# Reading a nanobody interface on an XRE family regulator

The surface covered by this nanobody combined leucines near the target's N terminus, a largely hydrophobic stretch toward its C terminus, and an adjoining loop and helix with several charged side chains. The target was an XRE family transcriptional regulator from Bacillota, possibly just one domain of it.

Target sequence: MSELLGRRLRALRRLKRLTQHDLASEVGISVSMLSTIERGSKYPRVDLIKKFARVLDVPLEDLFVLPENNVAKHS

Starting nanobody (VHH): EVKLVESGGGLVQPGGSLRLSCAASGFTISGYIMGWYRQTPGKQRDLVADILSPYYFNYGDSVKGRFTISRDNTKNTVYLQMNSLKPEDTAVYYCAAFDLTRSQKDYWGQGTQVTVSS

Modelled complex:
């Protein structure tokens, strides 16, 4: 499952100085669900991913980064 | 003009396999999240699978372990390999493309019927 997306969302949320409550409220999900997504236990559907990008004010592509720690570095 | 054209649907017996293809034209799929959705009459479209890369993909719970999404950027085509088919997999299957840029344009194919019946 993609822990990368969850970690990226958490990093961007903190960069924008939003609490989990702030972000969850803005995208219309529970704090529990946001915590689950940020930990990588649930992969959000595309509709929710789009809401995250809009609220965080970043291009959608910025949510998808290459893994440095979980993939062979020469590939 | 942008087009997504599904193929490979049909009638198959329970336990059988089918491979769906979605050929894209008018854009390059490499910058898109590509997905398969399915719909039965009277219900909303449901996620079957989507993929951006080997690192970012998702499957619906009811198809995990039986279906595999893949993409071939050189052929501008996305595939859905469906194994161990069940009658509840009967639906119209749609290919979709989701733009990662600011435009966020979504594209949908016309759908292909899959029927699993003895």
């Amino acid at each position: 499952m993609s822990e990368l997306l969850g970690r990226r969302l958490r990093a961007l949320r903190r960069l924008k100085r939003l609490t989990q409550h702030d972000l969850a409220s803005e995208v219309g999900i529970s704090v529990s669900m946001l915590s689950t997504i940020e930990r990588g236990s649930k992969y959000p559907r595309v509709d929710l991913i789009k809401k995250f990008a809009r609220v965080l004010d970043v291009p959608l592509e910025d949510l998808f980064v290459l893994p440095e720690n979980n993939v062979a570095k020469h590939s | 003009e942008v087009k997504l054209v599904e193929s490979g649907g049909g009638l198959v017996q329970p336990g059988g396999s089918l491979r769906l293809s979605c050929a894209a034209s008018g854009f390059t799929i490499s910058g898109y999240i590509m997905g398969w959705y399915r719909q039965t009459p009277g219900k909303q479209r449901d996620l079957v699978a989507d993929i951006l890369s080997p690192y970012y993909f998702n499957y619906g719970d009811s198809v995990k372990g039986r279906f595999t999404i893949s993409r071939d950027n050189t052929k501008n085509t996305v595939y859905l390999q469906m194994n161990s088919l069940k009658p509840e997999d009967t639906a119209v299957y749609y290919c979709a493309a989701f733009d990662l840029t600011r435009s966020q344009k979504d594209y949908w194919g016309q759908g292909t019927q899959v029927t699993v019946s003895s």

All structures and outcomes here were computed, and none was confirmed by experiment. Numbering runs sequentially along each chain and follows no antibody scheme. Each edit was made to the binder and compared with the parent, meaning the best design up to that point.

## CDR2 and CDR3 around the hydrophobic patch

According to the prediction, the first edit, Y55R, made the binder far worse at holding the target. Tyr55 in CDR2 had rested against the target's Leu4, Leu66 and Pro67, whereas the arginine variant could not be placed reliably. Those nonpolar neighbours probably suited a broad ring better than a flexible, charged chain.

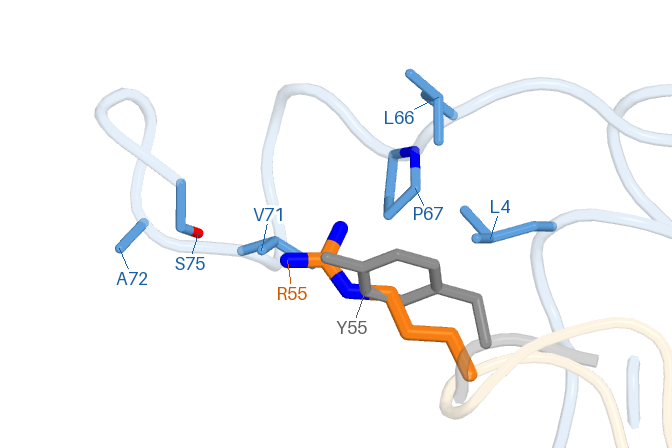
Y55R laid onto the parent's pose, with the old side chain gray, the new one orange and target residues, including Leu4, Leu66 and Pro67, blue. Throughout, dashed lines are the polar contacts of just the one model drawn; the description keeps to bonds found in a majority of the models.

The D50E variant was expected to bind much less tightly than the parent. The binder's Asp50, also in CDR2, only grazed the target's Tyr43 and Val46, yet lengthening it left no dependable binding pose. Since glutamate keeps the charge, a constraint on size or geometry seemed plausible, though such light contacts did not explain the loss.

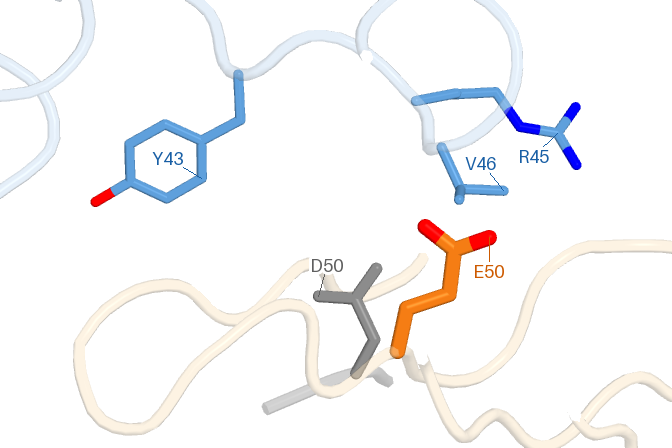
D50E beside target residues Tyr43, Arg45 and Val46.

For N58G, affinity was estimated to be far lower than the parent's. Asn58 in CDR2 had lain against the target's Tyr43, and the glycine variant's position on the target was uncertain. Glycine removed the side chain available to meet that ring and may also have loosened the binder's backbone.

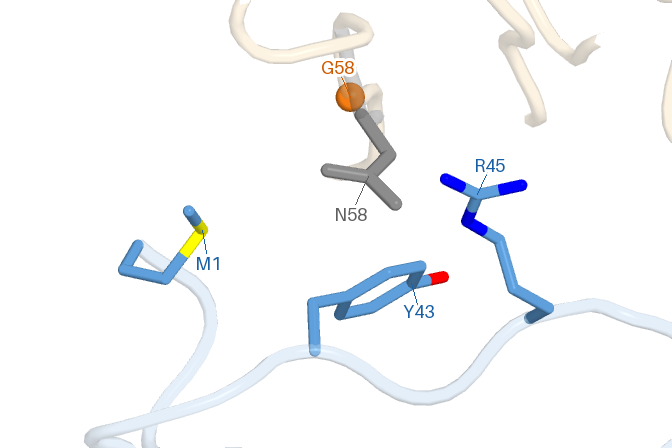
N58G laid onto the parent's pose, with target residues Met1, Tyr43 and Arg45.

Y55N left the binder with a much poorer predicted hold on the target. No trustworthy complex emerged to show what became of the tyrosine's contacts with target Leu4, Leu66 and Pro67. Asparagine is neutral, so charge alone could not account for both results at this position. Loss of the large aromatic face could.

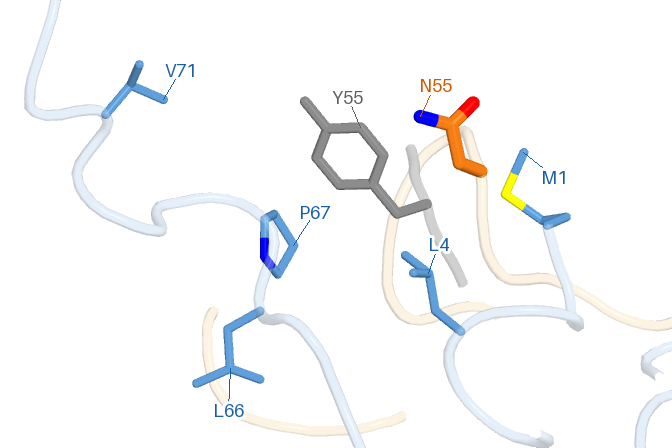
Y55N near target residues Leu4, Leu66 and Pro67.

The Y56V variant was modelled as binding far less tightly than the parent. Tyr56 in CDR2 had nestled among the target's Leu4, Leu5 and Phe64 and hydrogen bonded to the backbone of target Val65. With valine, the binding arrangement was unresolved. Although hydrophobic, this short, branched side chain probably could not span the same space.

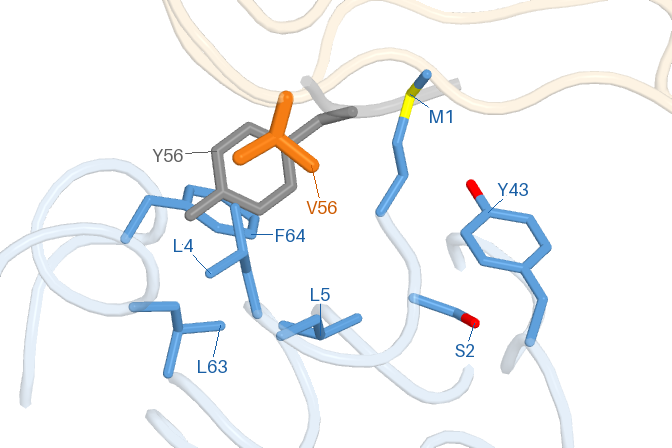
Y56V among target residues including Leu4, Leu5 and Phe64.

In CDR3, F98L brought the estimated affinity far below the parent's. The binder's Phe98 had leaned on target Val46, and the leucine variant had no reliable placement. Leucine can ordinarily pack well against valine, so the old contact alone did not explain the result. Side-chain shape may have mattered more than hydrophobicity.

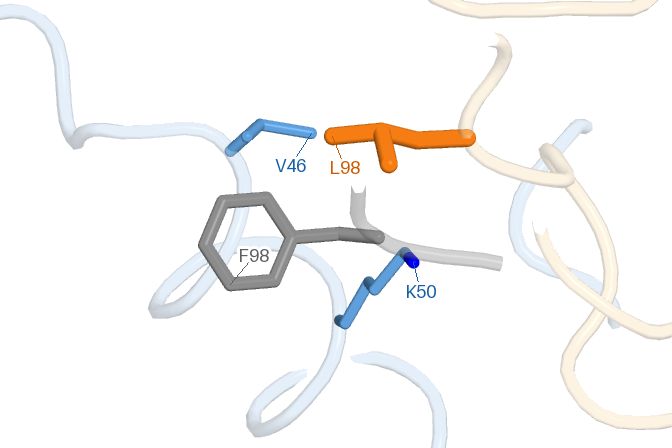
F98L with target residues Val46 and Lys50.

The prediction for Y56W was a much weaker grip on the target. Tyrosine had fitted against target Leu4, Leu5 and Phe64, but tryptophan gave no convincing pose. Taken with valine, this suggested a space of fairly specific dimensions, where a fused double ring could be too bulky.

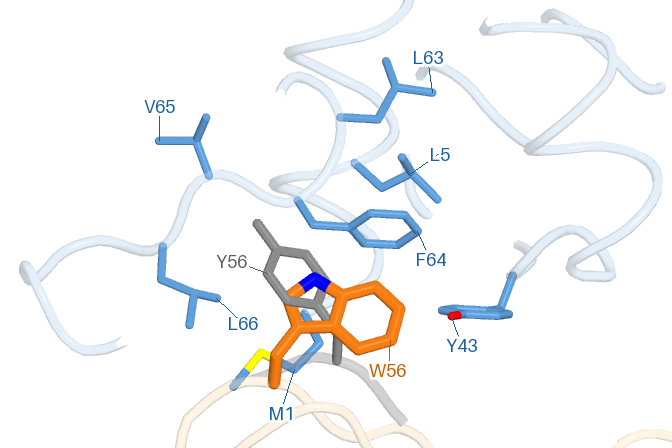
Y56W with target residues including Leu5, Phe64 and Val65.

The D50W variant was expected to bind far more loosely than the parent. The binder's small aspartate had been at the fringe of target Tyr43 and Val46, and the variant could not be positioned with confidence. Tryptophan offered more nonpolar surface to those residues, but there may have been no room for it.

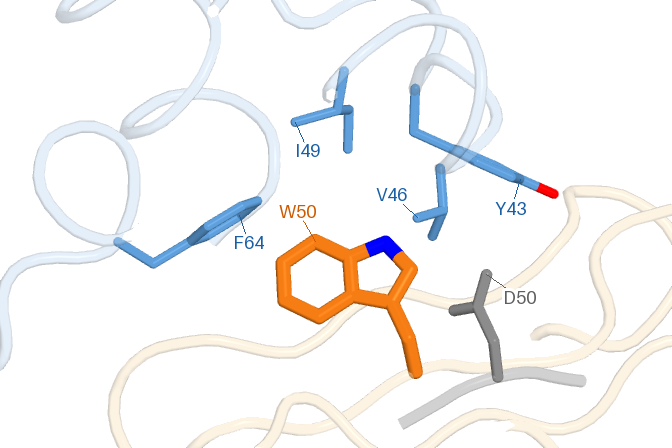
D50W near target residues Tyr43, Val46, Ile49 and Phe64.

With L100R, the computed affinity was much lower than the parent's. Leu100 in CDR3 had sat against the target's Leu60, Glu61 and Phe64, with a main-chain hydrogen bond to Glu61. Arginine might in principle pair with that glutamate, but no credible complex supported this. Placing a charge beside the leucine and phenylalanine was probably costly.

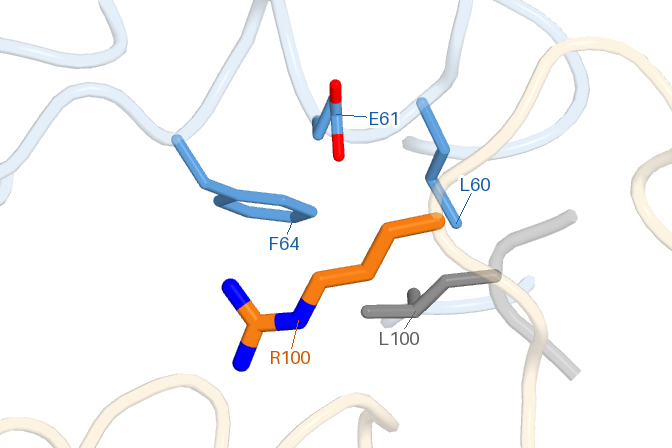
L100R beside target residues Leu60, Glu61 and Phe64.

According to the prediction, N58L made the binder worse at holding the target, though by less than glycine had. Asparagine's contact with target Tyr43 gave way to an uncertain pose. Leucine retains roughly the same bulk, so the amide's polarity or flat shape may also have contributed.

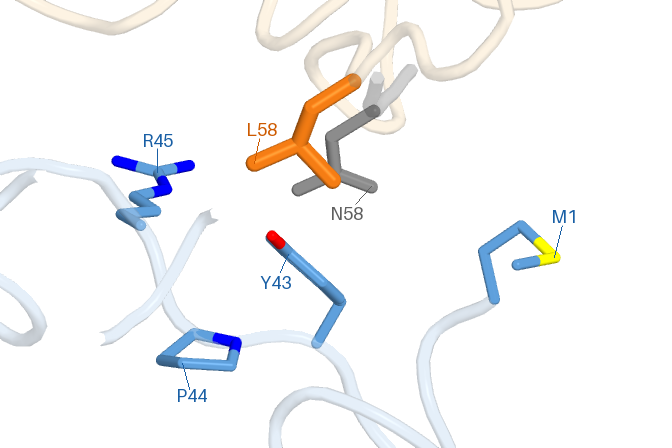
N58L with target residues Met1, Tyr43, Pro44 and Arg45.

The Y56F variant was expected to bind far more tightly than the parent, which until then had been the starting design. Phe56 kept the packing against target Leu4, Leu5 and Phe64 while giving up the hydrogen bond to the Val65 backbone. Elsewhere, the binder's framework Asp46 gained a salt bridge with target Arg45.

A single six-membered ring thus appeared to fit where valine and tryptophan had not. Burying a hydroxyl means stripping away its water, and tyrosine's hydrogen bond may not have repaid that cost. Y56F was carried forward.

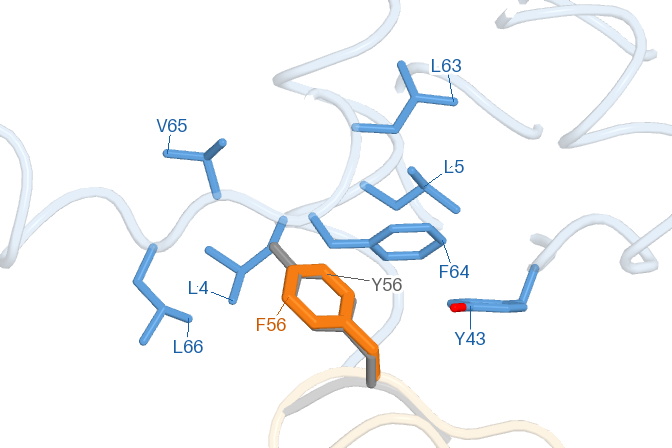
Y56F among target residues including Leu4, Leu5, Phe64 and Val65.

Affinity after D50I was estimated to be far below that of this new parent. The binder's Asp50 had only skimmed target Val46, and isoleucine left the complex poorly defined. Acidic, aromatic and aliphatic replacements had now all fared badly. Aspartate may have supported the binder's own local structure, a role that target contacts would not reveal.

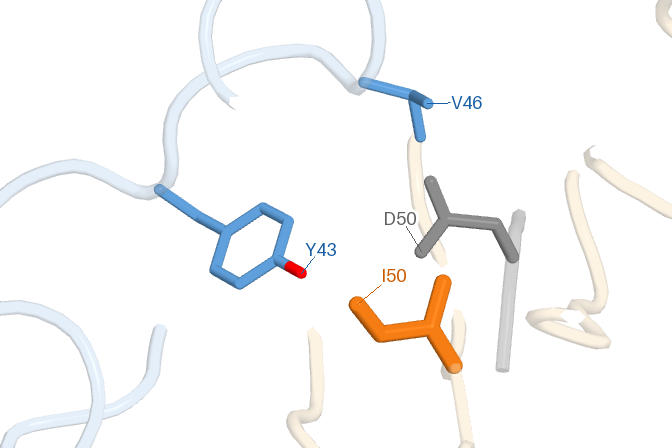
D50I next to target residues Tyr43 and Val46.

## CDR3 along the target's charged helix and adjoining loop

D99E improved the binder's predicted hold on the target and was kept alongside Y56F. Both aspartate and glutamate at this CDR3 position made only glancing contact with target Leu60, and the gains appeared in neighbouring residues. The binder's Leu100 formed main-chain hydrogen bonds with target Leu60 and Glu61, the latter also seen in the starting design. The binder's Arg102 gained a hydrogen bond to the backbone of target Asp57. The longer side chain may have let the loop settle into better register without changing its charge.

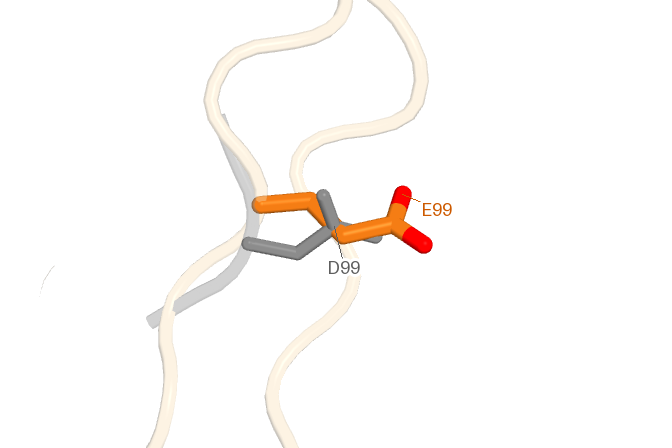
D99E, with no target residue close enough to be drawn.

The R102L variant was predicted to bind much less tightly than the parent. Arg102 had made a salt bridge with target Asp57, hydrogen bonded to its backbone and lain along target Val58 and Pro59. Leucine, which has neither the charge nor the side-chain donors, kept no consistent contact. The binder's Gln104 also lost its hydrogen bond to the target's Lys50 backbone and its bonding and packing with target Arg54, suggesting that the arginine anchored this stretch of CDR3.

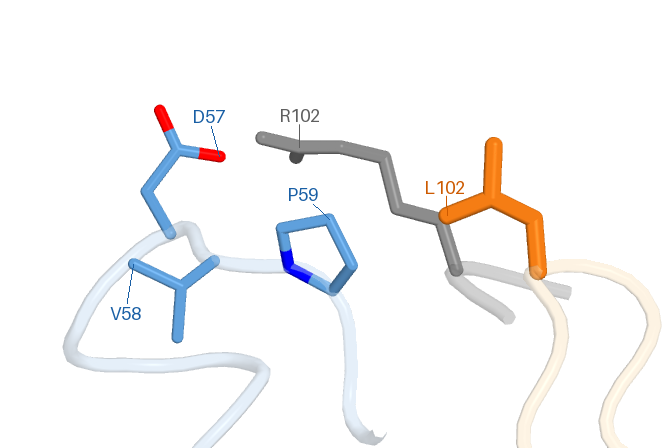
R102L beside target residues Asp57, Val58 and Pro59.

The estimated affinity of Q104L fell far short of the parent's. Gln104 had packed against target Lys50, Arg54 and Leu60 while hydrogen bonding to Arg54 and the Lys50 backbone. The leucine variant yielded no secure pose. Glutamine's amide can both donate and accept hydrogen bonds, and a hydrocarbon of similar size probably could not stand in for it.

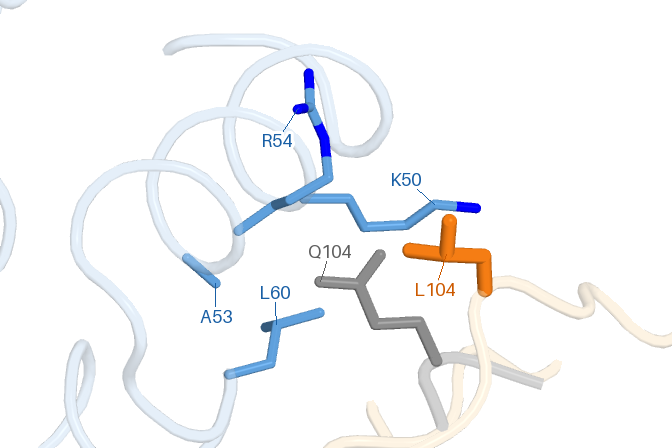
Q104L with target residues Lys50, Ala53, Arg54 and Leu60.

## CDR2 against the target's leucines

By the prediction, Y55H made the binder far worse at holding the target. Histidine still met target Leu4 and Leu66, as tyrosine did in this parent. The binder's Phe57 gained packing against target Met1, and its Asn58 gained a hydrogen bond to the backbone of target Tyr43. In CDR3, however, Leu100 lost its main-chain bonds with target Leu60 and Glu61, and Arg102 lost its bond to the target's Asp57 backbone. The smaller, more polar ring may have shifted how the whole binder sat, at CDR3's expense.

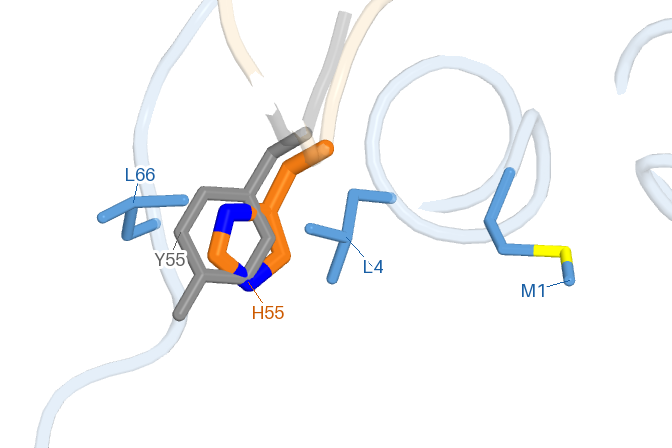
Y55H near target residues Met1, Leu4 and Leu66.

## CDR3 around the target's Leu60

The Q104I variant was expected to bind far more weakly than the parent. It could not be seated reliably, and isoleucine had no way to reproduce the amide's hydrogen bonds to target Arg54 and the Lys50 backbone. Its agreement with the leucine result strengthened the inference that this position needed a polar tip.

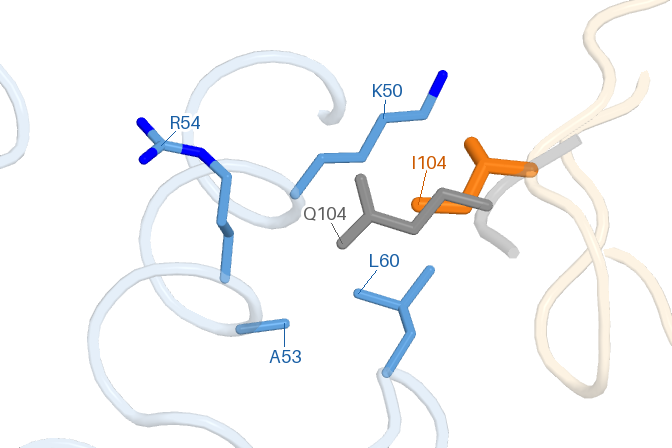
Q104I beside target residues Lys50, Ala53, Arg54 and Leu60.

For F98T, affinity was estimated to be higher than the parent's, and the edit joined Y56F/D99E. Phenylalanine had packed against target Val46, whereas threonine only brushed target Val46, Lys50 and Leu60. Meanwhile, the backbone of the binder's Gln104 gained a hydrogen bond to target Lys50.

A small, beta-branched residue may have let CDR3 lie more favorably against the helix in a way leucine could not. Leucine had been tried on an earlier parent, however, so the two were not a clean comparison.

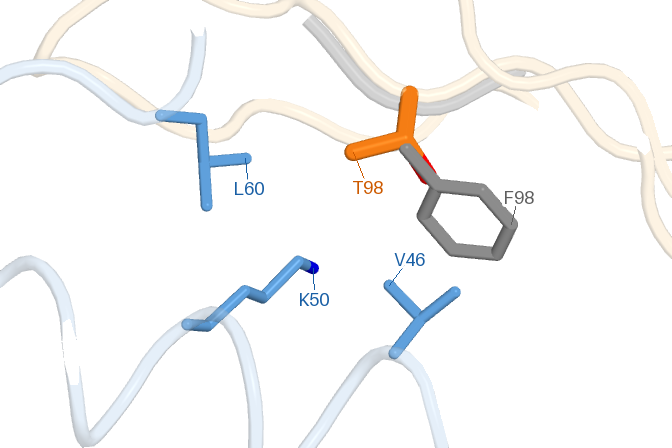
F98T with target residues Val46, Lys50 and Leu60.

T101I greatly weakened the binder's predicted hold relative to the parent. Thr101 had been in marginal contact with target Pro59 and Leu60, and isoleucine just reached target Glu61. The binder's Thr98 gained packing against target Val46, but Leu100 lost its main-chain bonds to target Leu60 and Glu61, and Arg102 lost its bond to the target's Asp57 backbone. Threonine therefore probably mattered through the shape of the loop.

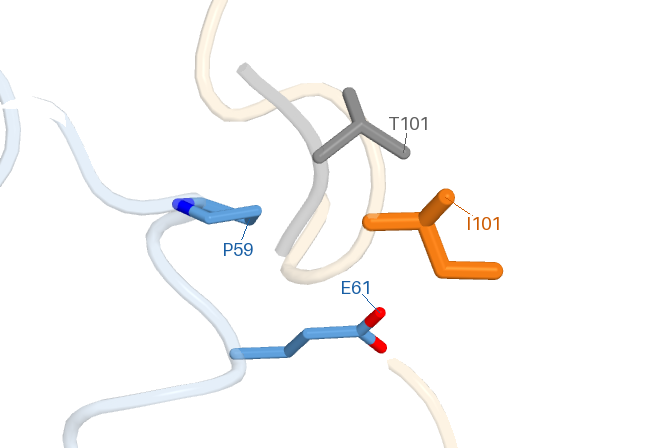
T101I near target residues Pro59 and Glu61.

## The whole interface

The best design overall was Y56F/D99E/F98T. It was predicted to bind far better than the starting design, and its interface was modelled with confidence.

Final sequence: EVKLVESGGGLVQPGGSLRLSCAASGFTISGYIMGWYRQTPGKQRDLVADILSPYFFNYGDSVKGRFTISRDNTKNTVYLQMNSLKPEDTAVYYCAATELTRSQKDYWGQGTQVTVSS

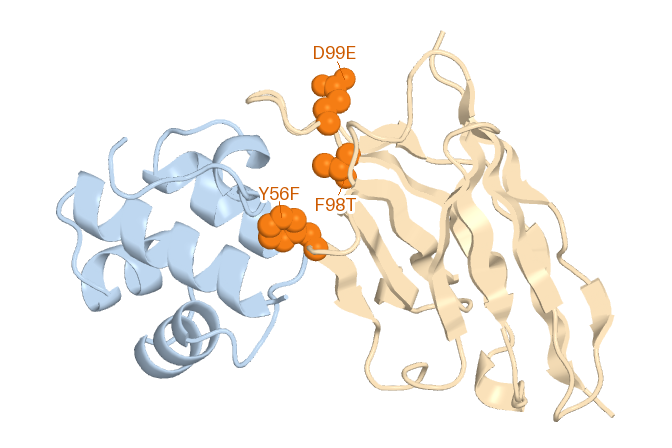
The final complex, with the target pale blue, the binder pale orange and the side chains changed by Y56F/D99E/F98T as orange spheres.

On the target's hydrophobic patch of Leu4, Leu5, Phe64 and Leu66, the predictions favored well-fitted aromatic rings in CDR2: tyrosine at 55 and phenylalanine at 56. The binder's Ile33, Leu52 and Leu100 added nonpolar packing around target Phe64. Nearby, binder Asn58 met target Tyr43, and the framework's Asp46 and Leu47 engaged target Arg45.

Along the charged side, the predictions favored a CDR3 that paired its backbone at Leu100 with target Leu60 and Glu61. They also favored arginine at 102 for target Asp57 and glutamine at 104 for target Lys50 and Arg54, while binder Asp106 supplied a salt bridge to that lysine. Binder residues with little direct contact counted too, with Asp50, Thr98, Glu99 and Thr101 preferred among those tried.

The binder changes to avoid, by these predictions, were more polar or charged replacements at 55, a much smaller or larger residue at 56, a positive charge at 100, aliphatic replacements at 101, 102 or 104, glycine or leucine at 58, and anything bulkier than aspartate at 50.